Engineer: The target is a putative quinol monooxygenase from Neorhodopirellula lusitana: MPNKTKVIANIRAKVGKGAEFKLELEKLVEPSRGDAGCEHYELQADIKDSDHFFMIETWVNADALAAHVETSHFQNFIKGTEALMDNIEVSEVETVR

The starting antibody Fv, numbered sequentially along each chain, is: VH: EVKLEESGGGLVQPGGSMKLSCAASGFDVKDYRMDWVRQSPEKGLEWVAEIRNKADGYAIHYAESVKGRFTVSRDDSKSSVYLQMNSLRAEDTGIYYCSGSYFRYWGQGTLVTVSA VL: QVVLTQSPGIMSASPGEKVTITCSASSSVDSVYWFQQKPGTSPKLWIYSTIILESGVPARFRGSGSGTSYSLTISRMEAEDAATYYCQQSEDGSVTFGGGTKLEIK

A model of the two together, with the target as the first chain:
């Protein structure tokens, strides 16, 4: 049975680049919400670390998430933030309670 | 759990035909992009064809090297994708993989040998 | 069609060494995927969108690059990292792979 695909993207800017990186992340949000199968897409910032962010996402299935990664807005984000980004770790999650 | 299983490979003479099957479980194949990729010692990994998901109108594209000879099809009721291969040539020899969701899922492969 | 050229074709590294494998594109691409393959097994997606590690991939791996020049780096070689690595791109629905880099442990 296919289940919704829920992910938390743990996103780190290079040290001291968080403010500039946040602006680029903000540009990604509305186009991503328009991607086929996107049910939730929310940018959160770590209040204790200005170089650290989360993207909270829900997709109808894994293929929708894979297709999102291939969109021009996602690819432009990756290309345009090479000098700002330290890494992205993506965790697939499920709701427990 | 996602599983892909290829079948239908074997020995075939040049000019012959063969149909490969890819059975999918753990997801609805109509909602996923599916690809065929082949591998040989001489050429390494070589993309063969794609069939896009329902949202993208099931669009189909082929590598230039197989265009006109190979046909991708699908049967949603059997959760399967197929590769019909005609006018086979020695250079089509290789292990054929079914791959899903933008190359995230892979079957074990099925060997196709085209030999005189 | 974009041609991907990997370098080196084959290399050896001792445990703990830093490893860098390169992927050069004949024209600019937006990103690359990297695949790991061990003998007798199917390729595994390892890195996507140039930099993002697939689930379960050790943190010692990194991807980088833009335009025509991309690389996969292992900060400290481990025995289980011995494999063949392929880069891949998919501009305009035309998918191509690099020729592979066979990485051996010393």
């Amino acid at each position: 049975m296919p289940n919704k695909t829920k992910v938390i993207a743990n996103i780190r800017a290079k040290v001291g680049k968080g403010a500039e990186f946040k602006l680029e992340l903000e540009k990604l949000v509305e186009p991503s919400r328009g991607d086929a199968g996107c049910e939730h897409y929310e940018l959160q910032a770590d209040i204790k670390d200005s170089d650290h962010f989360f993207m909270i996402e829900t997709w109808v299935n894994a293929d929708a998430l894979a297709a999102h990664v291939e969109t021009s807005h996602f690819q432009n984000f990756i290309k345009g933030t090479e000098a700002l980004m330290d890494n992205i770790e993506v965790s697939e999650v499920e709701t427990v309670r | 759990e996602v599983k892909l299983e290829e079948s239908g490979g074997g020995l075939v003479q040049p000019g012959g035909s063969m149909k490969l099957s890819c059975a999918a479980s753990g997801f609805d194949v109509k909602d996923y992009r599916m690809d065929w990729v082949r591998q040989s010692p001489e050429k390494g990994l070589e993309w063969v064809a794609e069939i896009r998901n329902k949202a993208d109108g099931y669009a189909i594209h082929y590598a230039e090297s197989v265009k006109g000879r190979f046909t991708v099809s699908r049967d949603d009721s059997k959760s399967s994708v197929y590769l019909q291969m005609n006018s086979l040539r020695a250079e089509d020899t290789g292990i054929y993989y079914c791959s899903g969701s933008y190359f995230r899922y892979w079957g074990q492969g099925t060997l196709v040998t085209v030999s005189a | 069609q974009v041609v991907l050229t990997q370098s080196p074709g084959i290399m050896s590294a001792s445990p703990g060494e830093k490893v860098t494998i390169t992927c050069s594109a004949s024209s600019s691409v937006d990103s690359v995927y990297w695949f790991q393959q061990k003998p007798g097994t199917s390729p595994k997606l390892w890195i996507y969108s140039t930099i993002i590690l697939e689930s379960g991939v050790p943190a010692r791996f990194r991807g980088s690059g833009s335009g025509t020049s991309y690389s996969l780096t292992i900060s400290r070689m481990e025995a289980e990292d011995a494999a063949t690595y392929y880069c891949q791109q998919s501009e305009d629905g035309s998918v191509t792979f690099g020729g592979g880099t066979k990485l051996e442990i010393k």

Analyst: All structures and binding outcomes here are computed predictions, not assay measurements.

Engineer: What does light-chain D30->Q, in CDR-L1, do?

Analyst: Predicted affinity is about the same, so the baseline stays. Aspartate rests against target Q75 and forms a salt bridge with target K79. Glutamine instead hydrogen-bonds to that lysine, apparently a fair exchange.

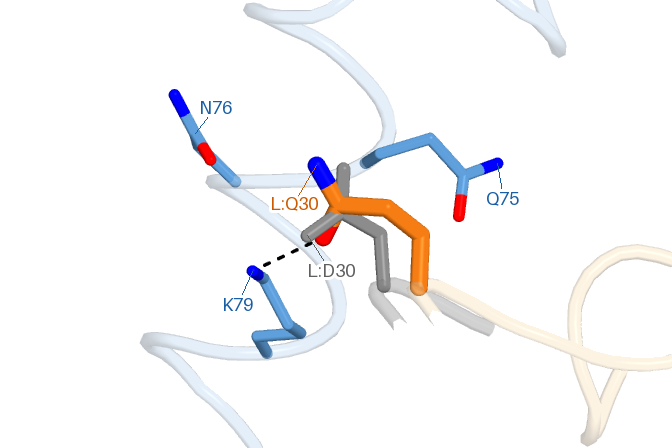
Light-chain D30->Q, with the old side chain gray, the new one orange, and target Q75, N76 and K79 blue. Only one of the repeated predictions is pictured each time, with dashes for its possible hydrogen bonds; only those that persist from model to model count as bonds in the text.

Engineer: What about heavy-chain R33->Y in CDR-H1 with R104->L in CDR-H3?

Analyst: Predicted affinity decreases sharply. In the baseline, heavy-chain R33 hydrogen-bonds through its backbone to target D63, and heavy-chain R104 touches target A66. The variant has no reliable placement, so contacts cannot assign the loss to either change.

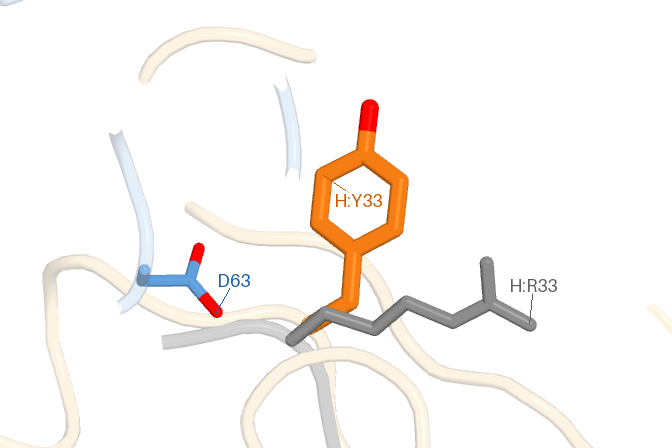
Heavy-chain R33->Y near target D63, overlaid on the earlier design's pose.

Engineer: And heavy-chain R33->K with the light-chain framework change Y48->W?

Analyst: Predicted affinity is lower. Lysine keeps the backbone bond to target D63, and tryptophan adds target L65 to the V69 contact. Heavy-chain S101 shifts its hydrogen bonding from target D63's side chain to the backbone of A62 and D63, while heavy-chain R104 leaves target A66 for a salt bridge with E92. These exchanges reveal no clear cause.

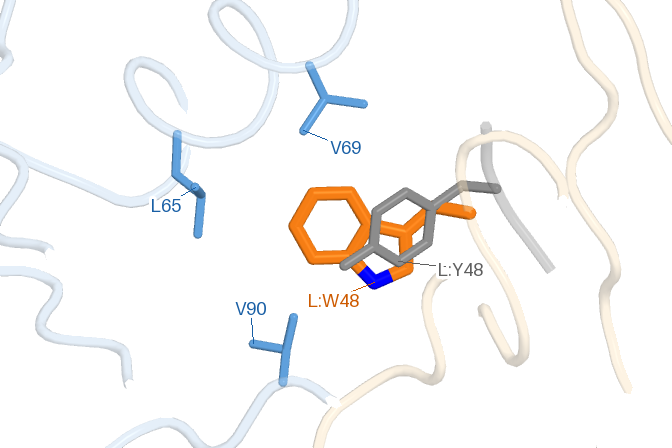
Light-chain Y48->W beside target L65, V69 and V90.

Engineer: The next step pairs heavy-chain Y32->L in CDR-H1 with N53->Y in CDR-H2.

Analyst: Together they are predicted to be very harmful. Heavy-chain Y32 covers target N61, A62 and D63 and hydrogen-bonds to A62's backbone, while heavy-chain N53 bonds to target D63. The variant's pose is uncertain, and either change could be responsible.

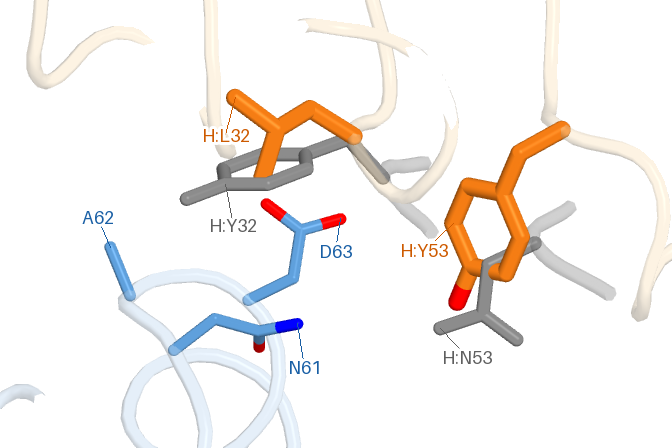
Heavy-chain Y32->L and N53->Y beside target N61, A62 and D63.

Engineer: How does heavy-chain Y102->F, in CDR-H3, fare?

Analyst: It is predicted to be harmful. The ring still lies against helical target residues A66, A67 and E70, and now D63 too. The contacts don't explain the drop, though tyrosine's hydroxyl may suit these acidic surroundings.

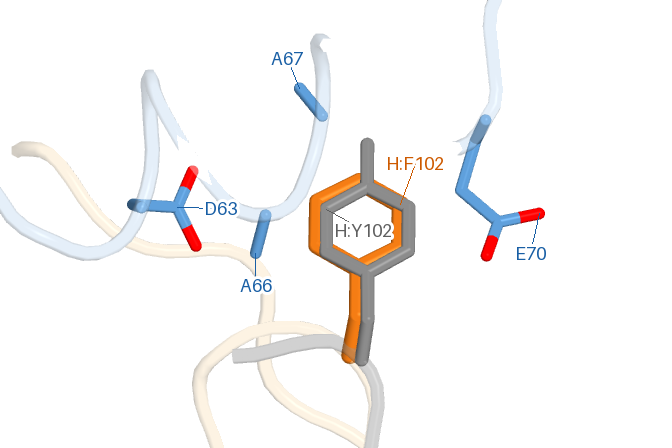
Heavy-chain Y102->F beside target D63, A66, A67 and E70.

Engineer: What happens with light-chain I51->S, in CDR-L2?

Analyst: Predicted affinity is far lower. Isoleucine sits against target M85 and I88, whereas the variant cannot be placed confidently. Serine is probably too small and polar for this hydrophobic patch.

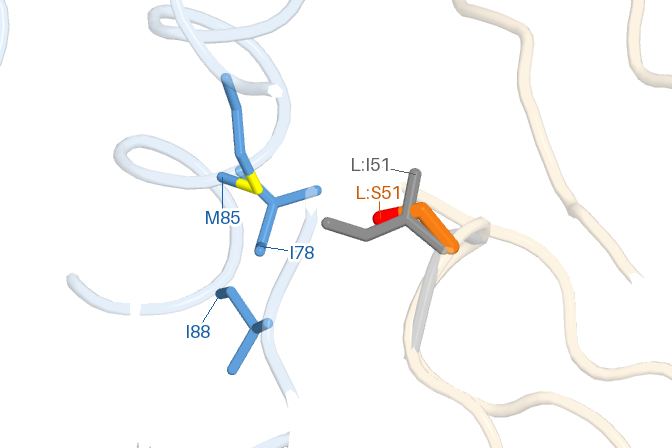
Light-chain I51->S near target I78, M85 and I88, overlaid on the earlier design's pose.

Engineer: And light-chain I51->L?

Analyst: Predicted affinity decreases, though less severely. Leucine keeps target M85 and I88 and adds I78 and E82, but heavy-chain S101 loses its bond to target D63. Isoleucine's shape may matter along with its hydrophobicity.

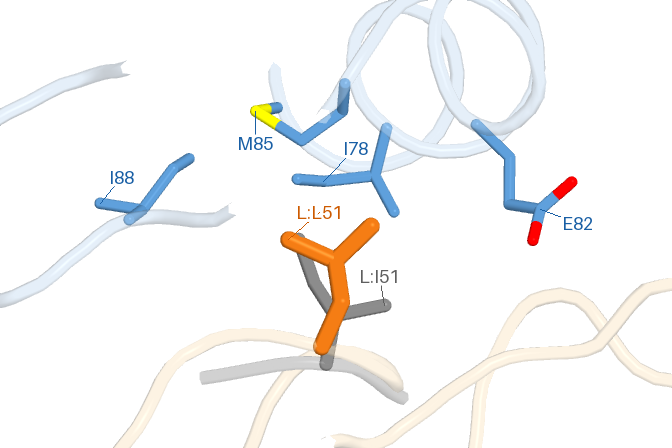
Light-chain I51->L beside target I78, E82, M85 and I88.

Engineer: What about heavy-chain Y32->L with light-chain Y33->H, in CDR-L1?

Analyst: Predicted affinity decreases greatly. The pair removes the tyrosine covering target N61 through D63 and another that touches and hydrogen-bonds to target E70. No dependable pose emerges, and this step cannot separate the two effects.

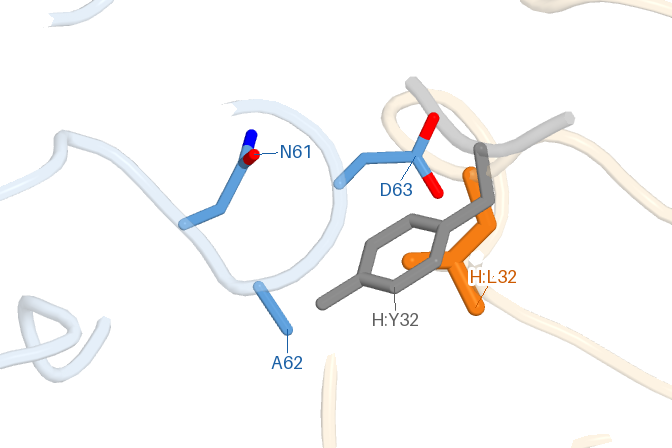
Heavy-chain Y32->L beside target N61, A62 and D63.

Engineer: And light-chain Y33->H with S90->K, in CDR-L3?

Analyst: Predicted affinity increases, and both changes enter the baseline. Histidine only grazes target E70, giving up tyrosine's hydrogen bond. Lysine, however, lies against E70 and forms a salt bridge where serine hardly reaches. Charge pairing plausibly helps, though neither change is tested alone.

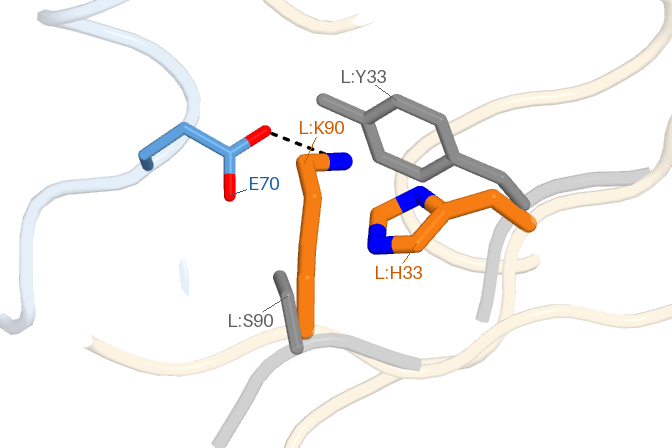
Light-chain Y33->H and S90->K beside target E70.

Engineer: What does heavy-chain S101->A, in CDR-H3, do?

Analyst: It is predicted to be helpful and is kept. Serine's hydrogen bond to target D63 gives way to faint contact with D63 and A66. Elsewhere, light-chain S55 gains a hydrogen bond to target E92's backbone, light-chain R62 gains a salt bridge with target D86, and light-chain K90 loses its packing against target E70. The benefit may come from the interface settling differently.

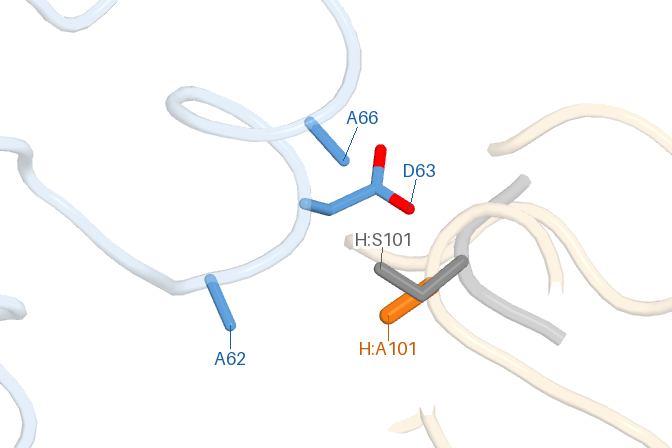
Heavy-chain S101->A beside target A62, D63 and A66.

Engineer: How about heavy-chain Y32->Q with light-chain D30->M?

Analyst: Predicted affinity is much lower. Glutamine retains only target D63, and methionine trades the salt bridge with target K79 for contact with Q75. Heavy-chain A101 now meets target A62, but heavy-chain N53 loses its bond to target D63. Either change could contribute.

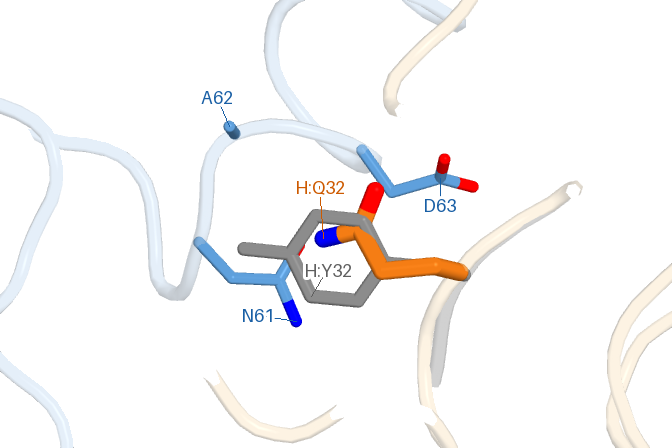
Heavy-chain Y32->Q beside target N61, A62 and D63.

Engineer: The next step is light-chain Y48->E.

Analyst: That is predicted to be very harmful. Glutamate still touches target V69 but brings a negative charge close to E70, which probably repels it. Heavy-chain N53 also loses its bond to target D63. New contacts, from heavy-chain A101 to target A62 and between the backbones of light-chain S55 and target V90, apparently cannot compensate.

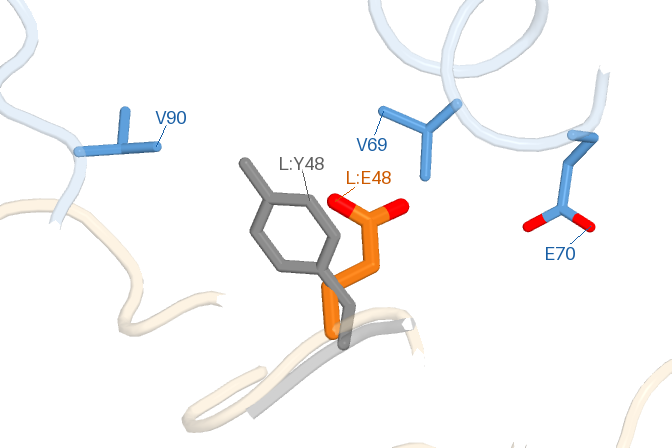
Light-chain Y48->E beside target V69, E70 and V90.

Engineer: What does heavy-chain Y32->Q do alone?

Analyst: Predicted affinity decreases sharply. Glutamine touches target D63 but loses N61, A62 and the backbone hydrogen bond. This change suffices for a large loss, suggesting that the site needs tyrosine's broad ring.

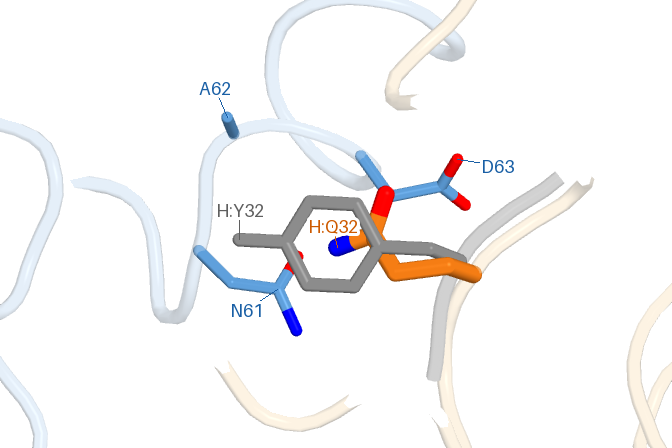
Heavy-chain Y32->Q with target N61, A62 and D63.

Engineer: And light-chain I52->Y, in CDR-L2?

Analyst: Predicted affinity is far lower. Isoleucine nestles among target F74, I88 and V90. Tyrosine may be too bulky there, though without a trustworthy pose that remains a guess.

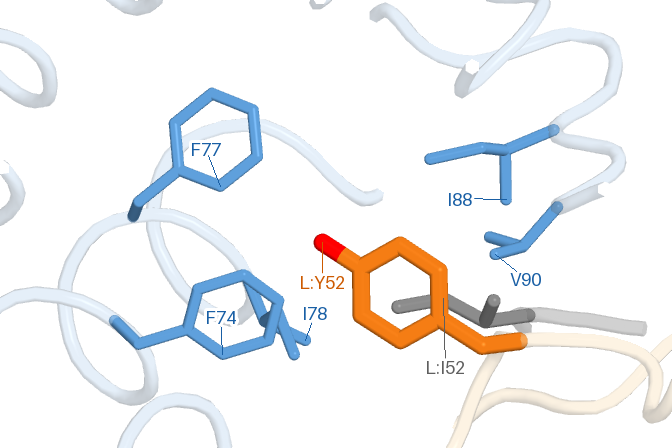
Light-chain I52->Y beside target F74, F77, I78, I88 and V90.

Engineer: How does light-chain H33->K fare?

Analyst: Predicted affinity is higher, making this the baseline. Histidine has no steady target contact, whereas lysine forms a salt bridge with target E70, and light-chain K90 settles against E70 again. That seems to outweigh lost packing of heavy-chain R104 on target A66 and light-chain D30 on target K79, plus the lost bond from light-chain S55 to target E92.

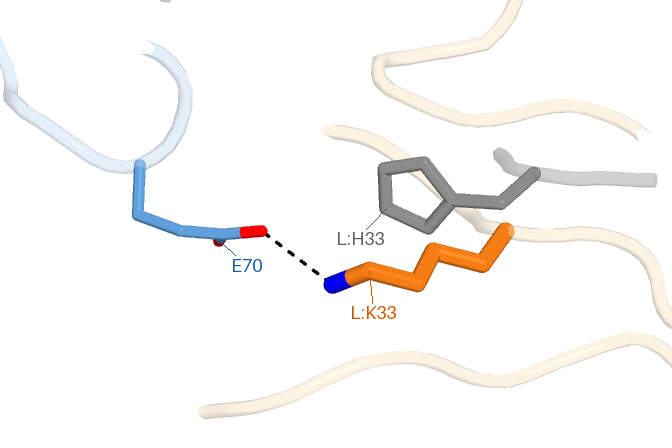
Light-chain H33->K beside target E70.

Engineer: What about light-chain D30->W with S31->I, both in CDR-L1?

Analyst: Predicted affinity decreases greatly. Aspartate's salt bridge with target K79 and serine's hydrogen bond to target Q75 give way to an uncertain pose. Hydrophobic side chains probably suit these polar partners poorly, but the two effects cannot be separated.

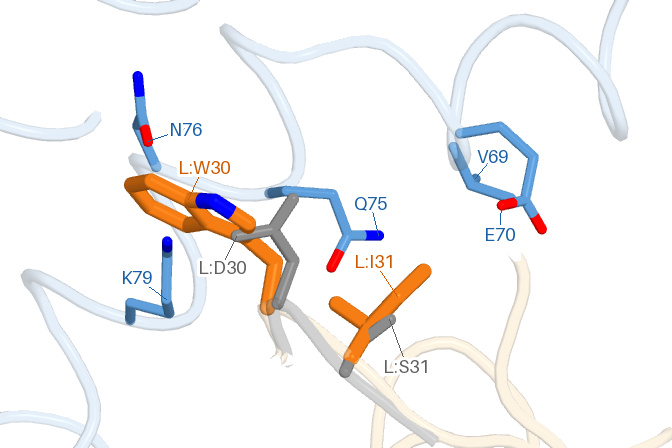
Light-chain D30->W and S31->I near target Q75, N76 and K79, overlaid on the earlier design's pose.

Engineer: Which design is best overall?

Analyst: The one carrying heavy-chain S101->A and light-chain Y33->K and S90->K, with predicted affinity far higher than at the start: VH: EVKLEESGGGLVQPGGSMKLSCAASGFDVKDYRMDWVRQSPEKGLEWVAEIRNKADGYAIHYAESVKGRFTVSRDDSKSSVYLQMNSLRAEDTGIYYCSGAYFRYWGQGTLVTVSA VL: QVVLTQSPGIMSASPGEKVTITCSASSSVDSVKWFQQKPGTSPKLWIYSTIILESGVPARFRGSGSGTSYSLTISRMEAEDAATYYCQQKEDGSVTFGGGTKLEIK

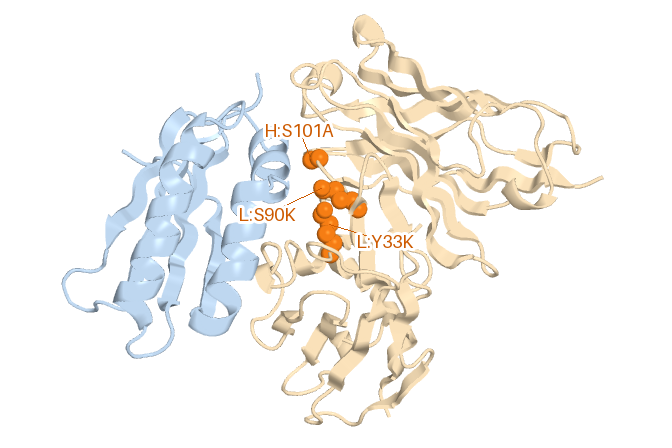
The final complex, with the target pale blue, the binder pale orange, and side chains that differ from the start as orange spheres.

Engineer: What does this target want from a binder?

Analyst: The predictions favor positive charge around target E70, supplied by light-chain K33 and K90, and a small alanine at heavy-chain 101. They favor tyrosines at heavy-chain 32 and 102 along target N61 through E70, with heavy-chain N53 and the R33 backbone bonding to target D63. Light-chain I51 and I52 suit the hydrophobic patch around target I88, light-chain Y48 covers target V69, and polar light-chain residues 30, 31 and 49 meet target K79 and Q75.

They disfavor negative charge near target E70, replacing either of those heavy-chain tyrosines, reshaping the two isoleucines, and making light-chain 30 and 31 both hydrophobic.